# Side-chain replacements in a minibinder against a DUF3467 protein

The target was a DUF3467 domain-containing protein from Pseudomonadota.

Target sequence: MTDSKTDQTEEPRAPRTPQGTVSPGQVKFNTDQLKSTYCNVCNGSSTREEVVINFGVNENWDMGGKKLEVDLHHRIVMSPFAAKRLRDMINRLIDEHETRYGKLEG

Starting binder, a helical design of 81 residues: SSLEEDVLEALGPDASEEARAYVRALVDVSEEVIEEIKAEGDPGERANMMNTLLQVMQNLFPKVSNEAYREFKRRVEEILQ

This is the structural model for those sequences.
């Protein structure tokens, strides 16, 4: 007969740091203000101190159109160091994409 | 040969009349942009304008032909170098 008081005596035992088993220094991301926006066009510029990237979409176009239009809806300004890290992150994402789905041409 | 001729040749002889008309229209609308890029004196801004044109065209040409896009890009880079 399995007795039991439902009393289970698992007790964690451990004098340990306030962070427990969680890695110290883990970065927390707050995403309450995160927005999603599609883009298929970007341009940019740089100076010694800043890299600027503008993001947008080209407007719908048909053969009757007299001009090409791009709607730029976001501008991101970052230091050259931050832009270099962004480049490296994008390279990793594209490398993983190509490994999974095949080479992108273009 | 002209930009239009080269891009139409890359599209190939078996393309439909609709595809050929689409390619002609894309090249036609691009020519004013190309002239604006030629007139830009700042090399950084010229590069920005060219990259924007090529991205827009990369979104449009492949609806009918990736080969037409590649030839368009090659010729625009040659014209604007």
């Amino acid at each position: 007969m399995t007795d039991s008081k439902t009393d289970q005596t698992e007790e964690p035992r451990a004098p340990r740091t306030p962070q427990g088993t969680v890695s110290p220094g883990q970065v927390k991301f707050n995403t309450d203000q995160l927005k999603s926006t599609y883009c298929n066009v970007c341009n940019g510029s740089s100076t010694r101190e800043e890299v600027v990237i503008n993001f947008g979409v080209n407007e719908n176009w048909d053969m009757g159109g007299k001009k090409l239009e791009v709607d730029l809806h976001h501008r991101i300004v970052m230091s050259p160091f931050a832009a270099k890290r962004l480049r490296d992150m994008i390279n990793r994402l594209i490398d993983e994409h190509e490994t999974r789905y095949g080479k992108l041409e273009g | 040969s002209s930009l239009e001729e080269d891009v139409l040749e890359a599209l190939g002889p078996d393309a439909s009349e609709e595809a050929r008309a689409y390619v002609r229209a894309l090249v036609d609308v691009s020519e004013e942009v190309i002239e604006e890029i030629k007139a830009e004196g700042d090399p950084g801004e010229r590069a920005n304008m060219m990259n924007t044109l090529l991205q827009v065209m990369q979104n449009l040409f492949p609806k009918v032909s990736n080969e037409a896009y590649r030839e368009f890009k090659r010729r625009v880079e040659e014209i604007l170098q």

The site combined strand residues, including target N40, V41, C42 and N58, with loop residues W61, M63, K67 and L68. Binder helix 2 lay against the loop residues, while helix 3 reached the strands and L68.

All structures and binding outcomes here were computed, not measured. Each candidate was made from and compared with the best design so far, called the baseline.

## A21I and M57K

Binder A21 grazed target M63, and binder M57 rested against target L68. Replacing both was predicted to be severely damaging, and no reliable pose emerged. A charge beside leucine or crowding at position 21 could have been responsible.

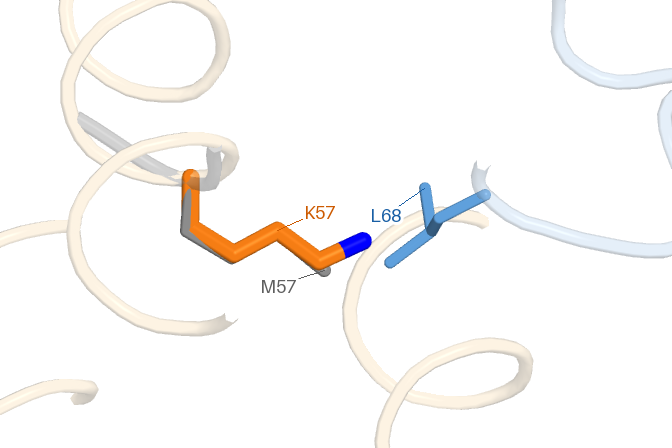
M57K near target L68, with the old side chain gray, the new one orange and target residues blue. These views use one predicted model apiece and draw its polar contacts as dashes; the text goes by what most predictions agree on, which may be fewer bonds.

## L26F and N48Y

Binder L26 contacted target W61, while binder N48 hydrogen-bonded to the backbone of target G44. The prediction for this candidate was damaging. Its placement was uncertain; either aromatic ring may have been too bulky.

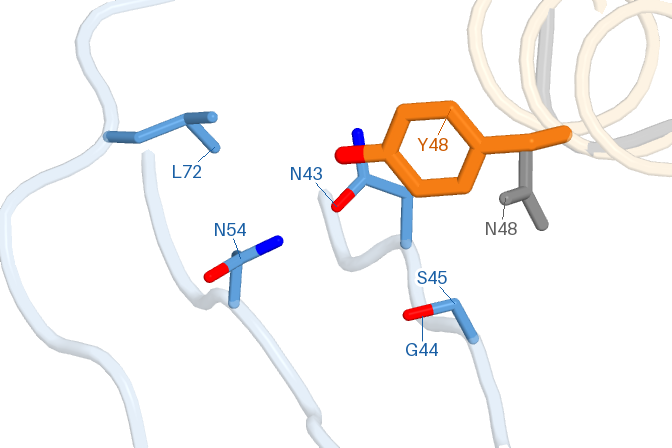
N48Y with target N43, G44 and S45.

## A25R and N48V

Binder A25 sat against target W61 and M63, and binder N48 still bonded to target G44. This pair was predicted to be damaging. R25 kept M63 and bonded to its backbone but lost W61, while V48 only brushed target N43. Binder V29 also lost target K67. The new bond apparently could not offset these losses.

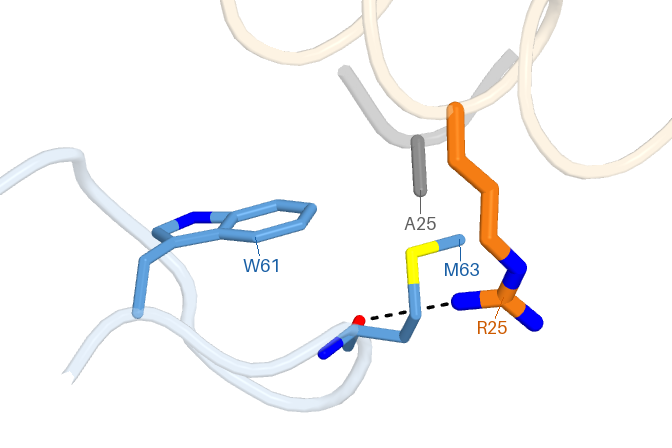
A25R with target W61 and M63.

## T52V and L60I

Binder T52 lightly touched target N43, as binder L60 did target N58 and L68. The replacements were predicted to be advantageous and entered the baseline. V52 made light contact with target V41, C42, N43 and V70, and I60 extended its reach to target W61. Compact, branched hydrocarbons plausibly suited these largely nonpolar surfaces, although neither was tested alone.

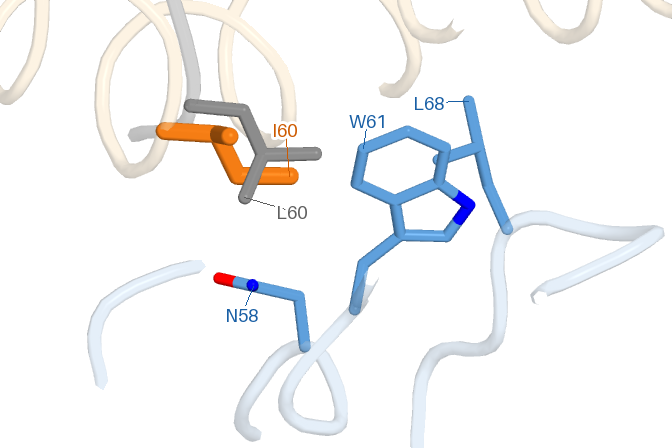
L60I with target N58, W61 and L68.

## Y22F and V52F

Binder Y22 lay against target W61 and M63, and binder V52 skimmed target V41, C42, N43 and V70. Two phenylalanines were predicted to be damaging. F22 kept its partners, F52 packed more closely, and binder V56 gained a backbone hydrogen bond to target N58. However, binder A25 lost target M63, and binder R70 and K73 lost a salt bridge to target E105 and contact with G106, respectively. The ring at 52 may have shifted the binder.

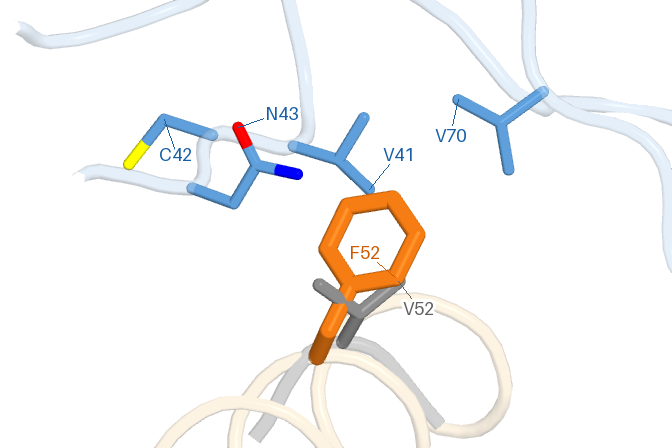
V52F with target V41, C42, N43 and V70.

## A25W, N51M and Q55W

Binder A25 contacted target W61 and M63, and binder N51 grazed target C42. Binder Q55 lay on target V41 and bonded to the C42 backbone. The candidate was predicted to be highly damaging and had no dependable pose. Two tryptophans may have overfilled the interface, besides removing the glutamine's bonding amide.

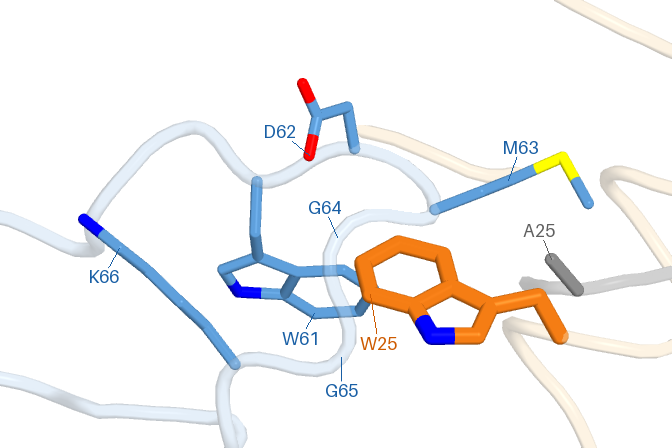
A25W beside the target loop from W61 to K66.

## M57A and P62R

Binder M57 touched target L68, whereas binder P62 had no lasting contact. These replacements were predicted to be tolerated, with no clear gain, and were not kept. Neither new residue engaged the target steadily, although binder R70 gained packing against target E105. The methionine's contact therefore appeared dispensable.

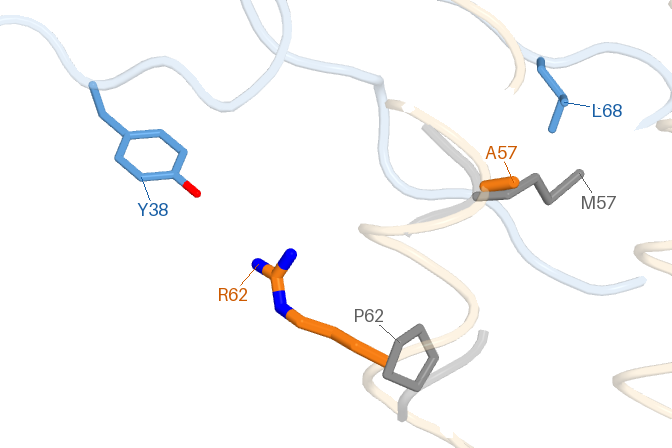
M57A and P62R with target Y38 and L68.

## N51Y, L53D and N59T

Binder N51 and L53 brushed target C42 and L68, respectively. Binder N59 packed against and hydrogen-bonded to target N40 and N58, including the N40 backbone. A severely damaging effect was predicted, with no credible pose. Threonine probably could not reproduce those bonds, but a charge near L68 or a bulky tyrosine could also have contributed.

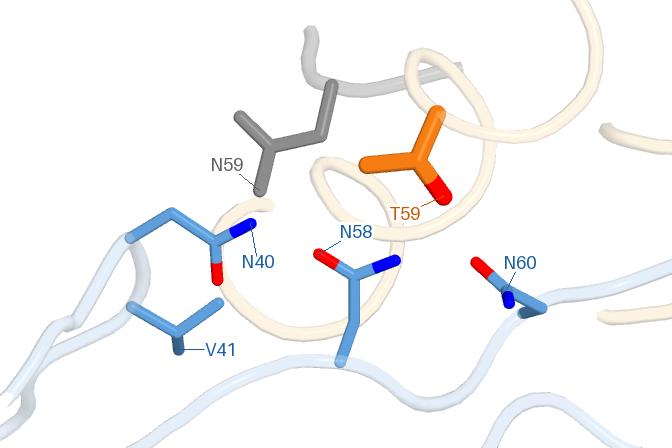
N59T with target N40, V41, N58 and N60.

## Y22W and A25V

Binder Y22 and A25 shared target W61 and M63. Enlarging both was predicted to be damaging. Each kept these partners, W22 added target D62, and binder A21 settled against target M63, while binder K73 lost target G106. The contacts did not clearly explain the decline.

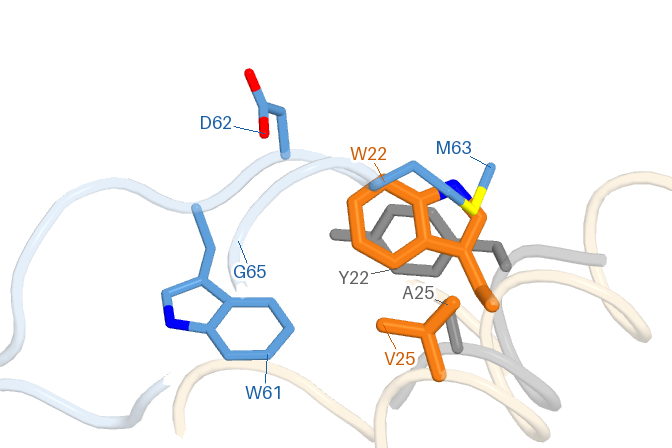
Y22W and A25V with target W61, D62, M63 and G65.

## Q58H and F61L

Binder Q58 bonded to the backbone of target E105, and binder F61 made no steady contact. This candidate, predicted to be advantageous, became the baseline. H58 lay lightly against target E105 and G106, while L61 remained uninvolved. Binder Y22 gained a bond to the target W61 backbone and binder A21 packed against target M63, although binder M57 loosened from target L68. A small adjustment of the helices may have helped.

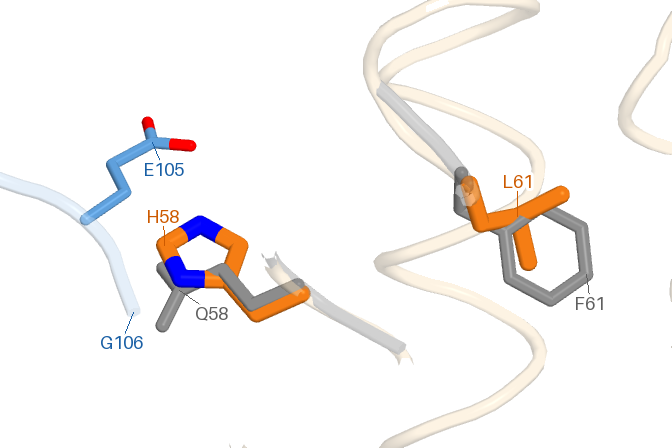
Q58H and F61L with target E105 and G106.

## N48S, N51S and M57I

Binder N48, N51 and M57 now only grazed target G44, C42 and L68, respectively. Together, the replacements were predicted to be advantageous and were carried forward. S48 brushed target N43 and G44, S51 had no steady partner, and I57 stayed near target L68. The recent gains at binder A21 and Y22 disappeared, as did packing between binder N59 and target N58. Small polar residues may have suited the strand's edge, but the contacts offered no clear explanation.

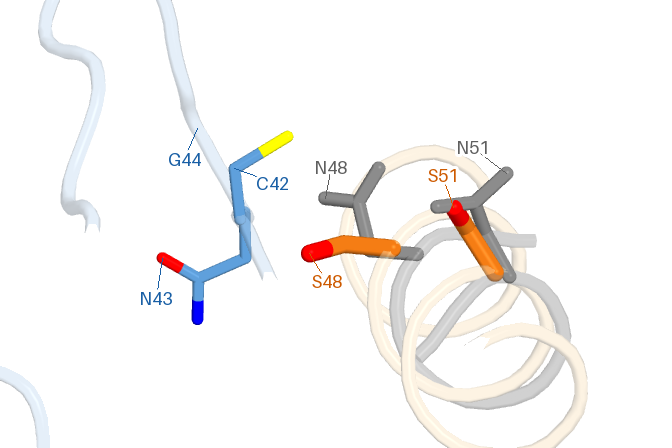
N48S and N51S with target C42, N43 and G44.

## P62G and R70L

Binder P62 had no steady partner, while binder R70 packed against target E105 and formed a salt bridge with it. The prediction was advantageous, and the baseline took both replacements. G62 made no lasting contact, and L70 only skimmed target E105 and G106. Binder V29 gained target K66, binder I60 closed on target W61, and binder N66 bonded to the target E105 backbone. Binder H58 lost its bond to that backbone, and binder V52 eased away from target N43. Exchanging rigid proline for flexible glycine may have let the helices resettle.

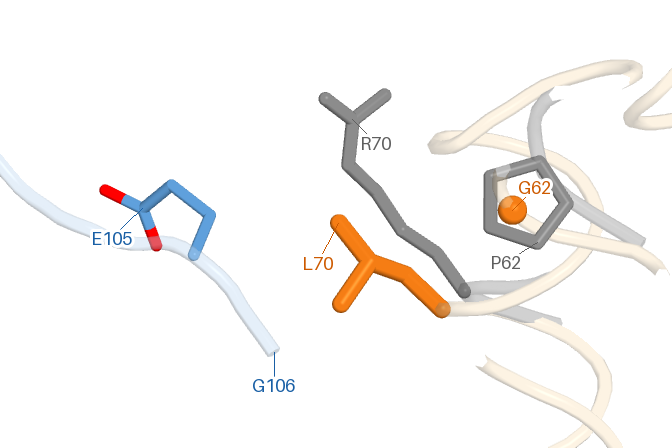
R70L and P62G with target E105 and G106.

## A21I and V52Y

Binder A21 was just within reach of target M63, as binder V52 was of target V41, C42, N43 and V70. The pair was predicted to be strongly damaging, leaving the pose unresolved. Both I21 and a ring at 52 had appeared in earlier unfavorable candidates, suggesting limited room at one or both positions.

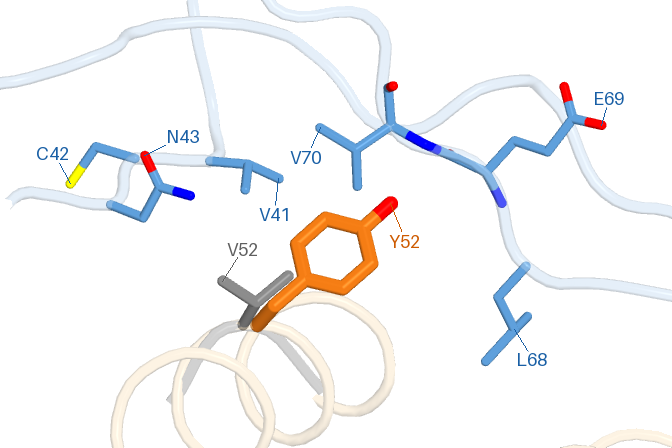
V52Y with target V41, C42, N43 and V70.

## Y22M and H58N

Binder Y22 contacted target W61 and M63, and binder H58 now rested on target G106. Replacing both rings was predicted to be damaging. M22 retained its partners, but binder N58 made no steady contact. Binder N66 and Y69 lost target E105 and G106, respectively, and binder V29 lost target K66. A weaker hold on the target's C-terminus was a plausible cause.

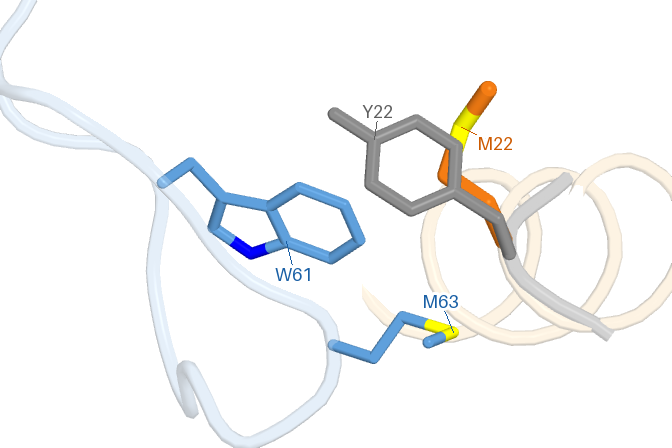
Y22M with target W61 and M63.

## H58K and N66K

Binder H58 lay on target G106, and binder N66 bonded to the target E105 backbone. The lysines were predicted to be damaging. K58 took over the backbone bond, K66 packed against target E105, and binder V52 regained target N43. Neither lysine formed a salt bridge, so the added charge may not have repaid the lost G106 contact.

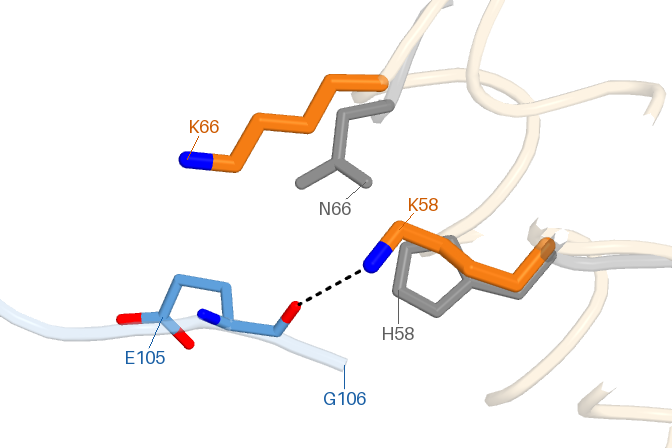
H58K and N66K with target E105 and G106.

## V56N and N59T

Binder V56 packed against target N58 and L68, while binder N59 bonded to target N40 and N58. This candidate was predicted to be severely damaging and could not be placed reliably. The recurrence of N59T suggested that the amide mattered, although a polar residue against L68 was another possible cause.

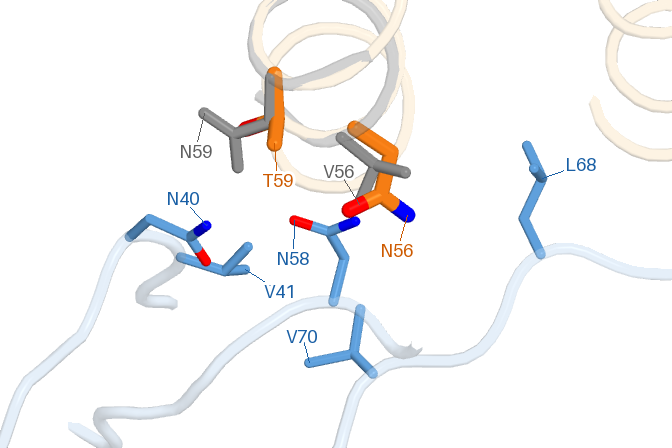
N59T and V56N with target N40, V41, N58, L68 and V70.

## Final design

The best design carried N48S, N51S, T52V, M57I, Q58H, L60I, F61L, P62G and R70L. It was predicted to be highly advantageous relative to the start, with a confidently modelled interface.

Final sequence: SSLEEDVLEALGPDASEEARAYVRALVDVSEEVIEEIKAEGDPGERASMMSVLLQVIHNILGKVSNEAYLEFKRRVEEILQ

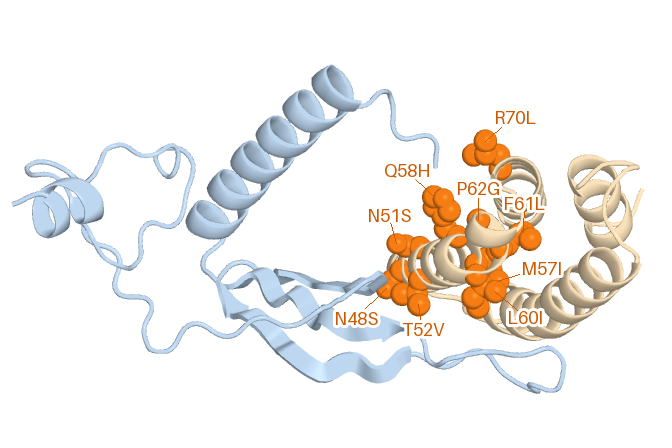
The final complex, with the target pale blue, the binder pale orange and side chains differing from the start as orange spheres.

## What the target favored

Because replacements came in groups, individual preferences remained inferences. The predictions favored nonpolar packing around target W61, M63 and L68, supplied by binder Y22, A25, L26, V29, V56 and I60. Along the strands, they favored amides, with binder Q55 bonding to target C42 and binder N59 to target N40 and N58. At the target's C-terminus, binder H58 and Y69 provided rings against G106, and binder N66 bonded to the E105 backbone; a salt bridge there appeared unnecessary.

The predictions also favored serine at binder positions 48 and 51 and valine at 52. They argued against enlarging binder A21 or A25, replacing Y22 or N59, putting rings at 52, adding lysines at 58 and 66, or placing charged or polar groups against target L68.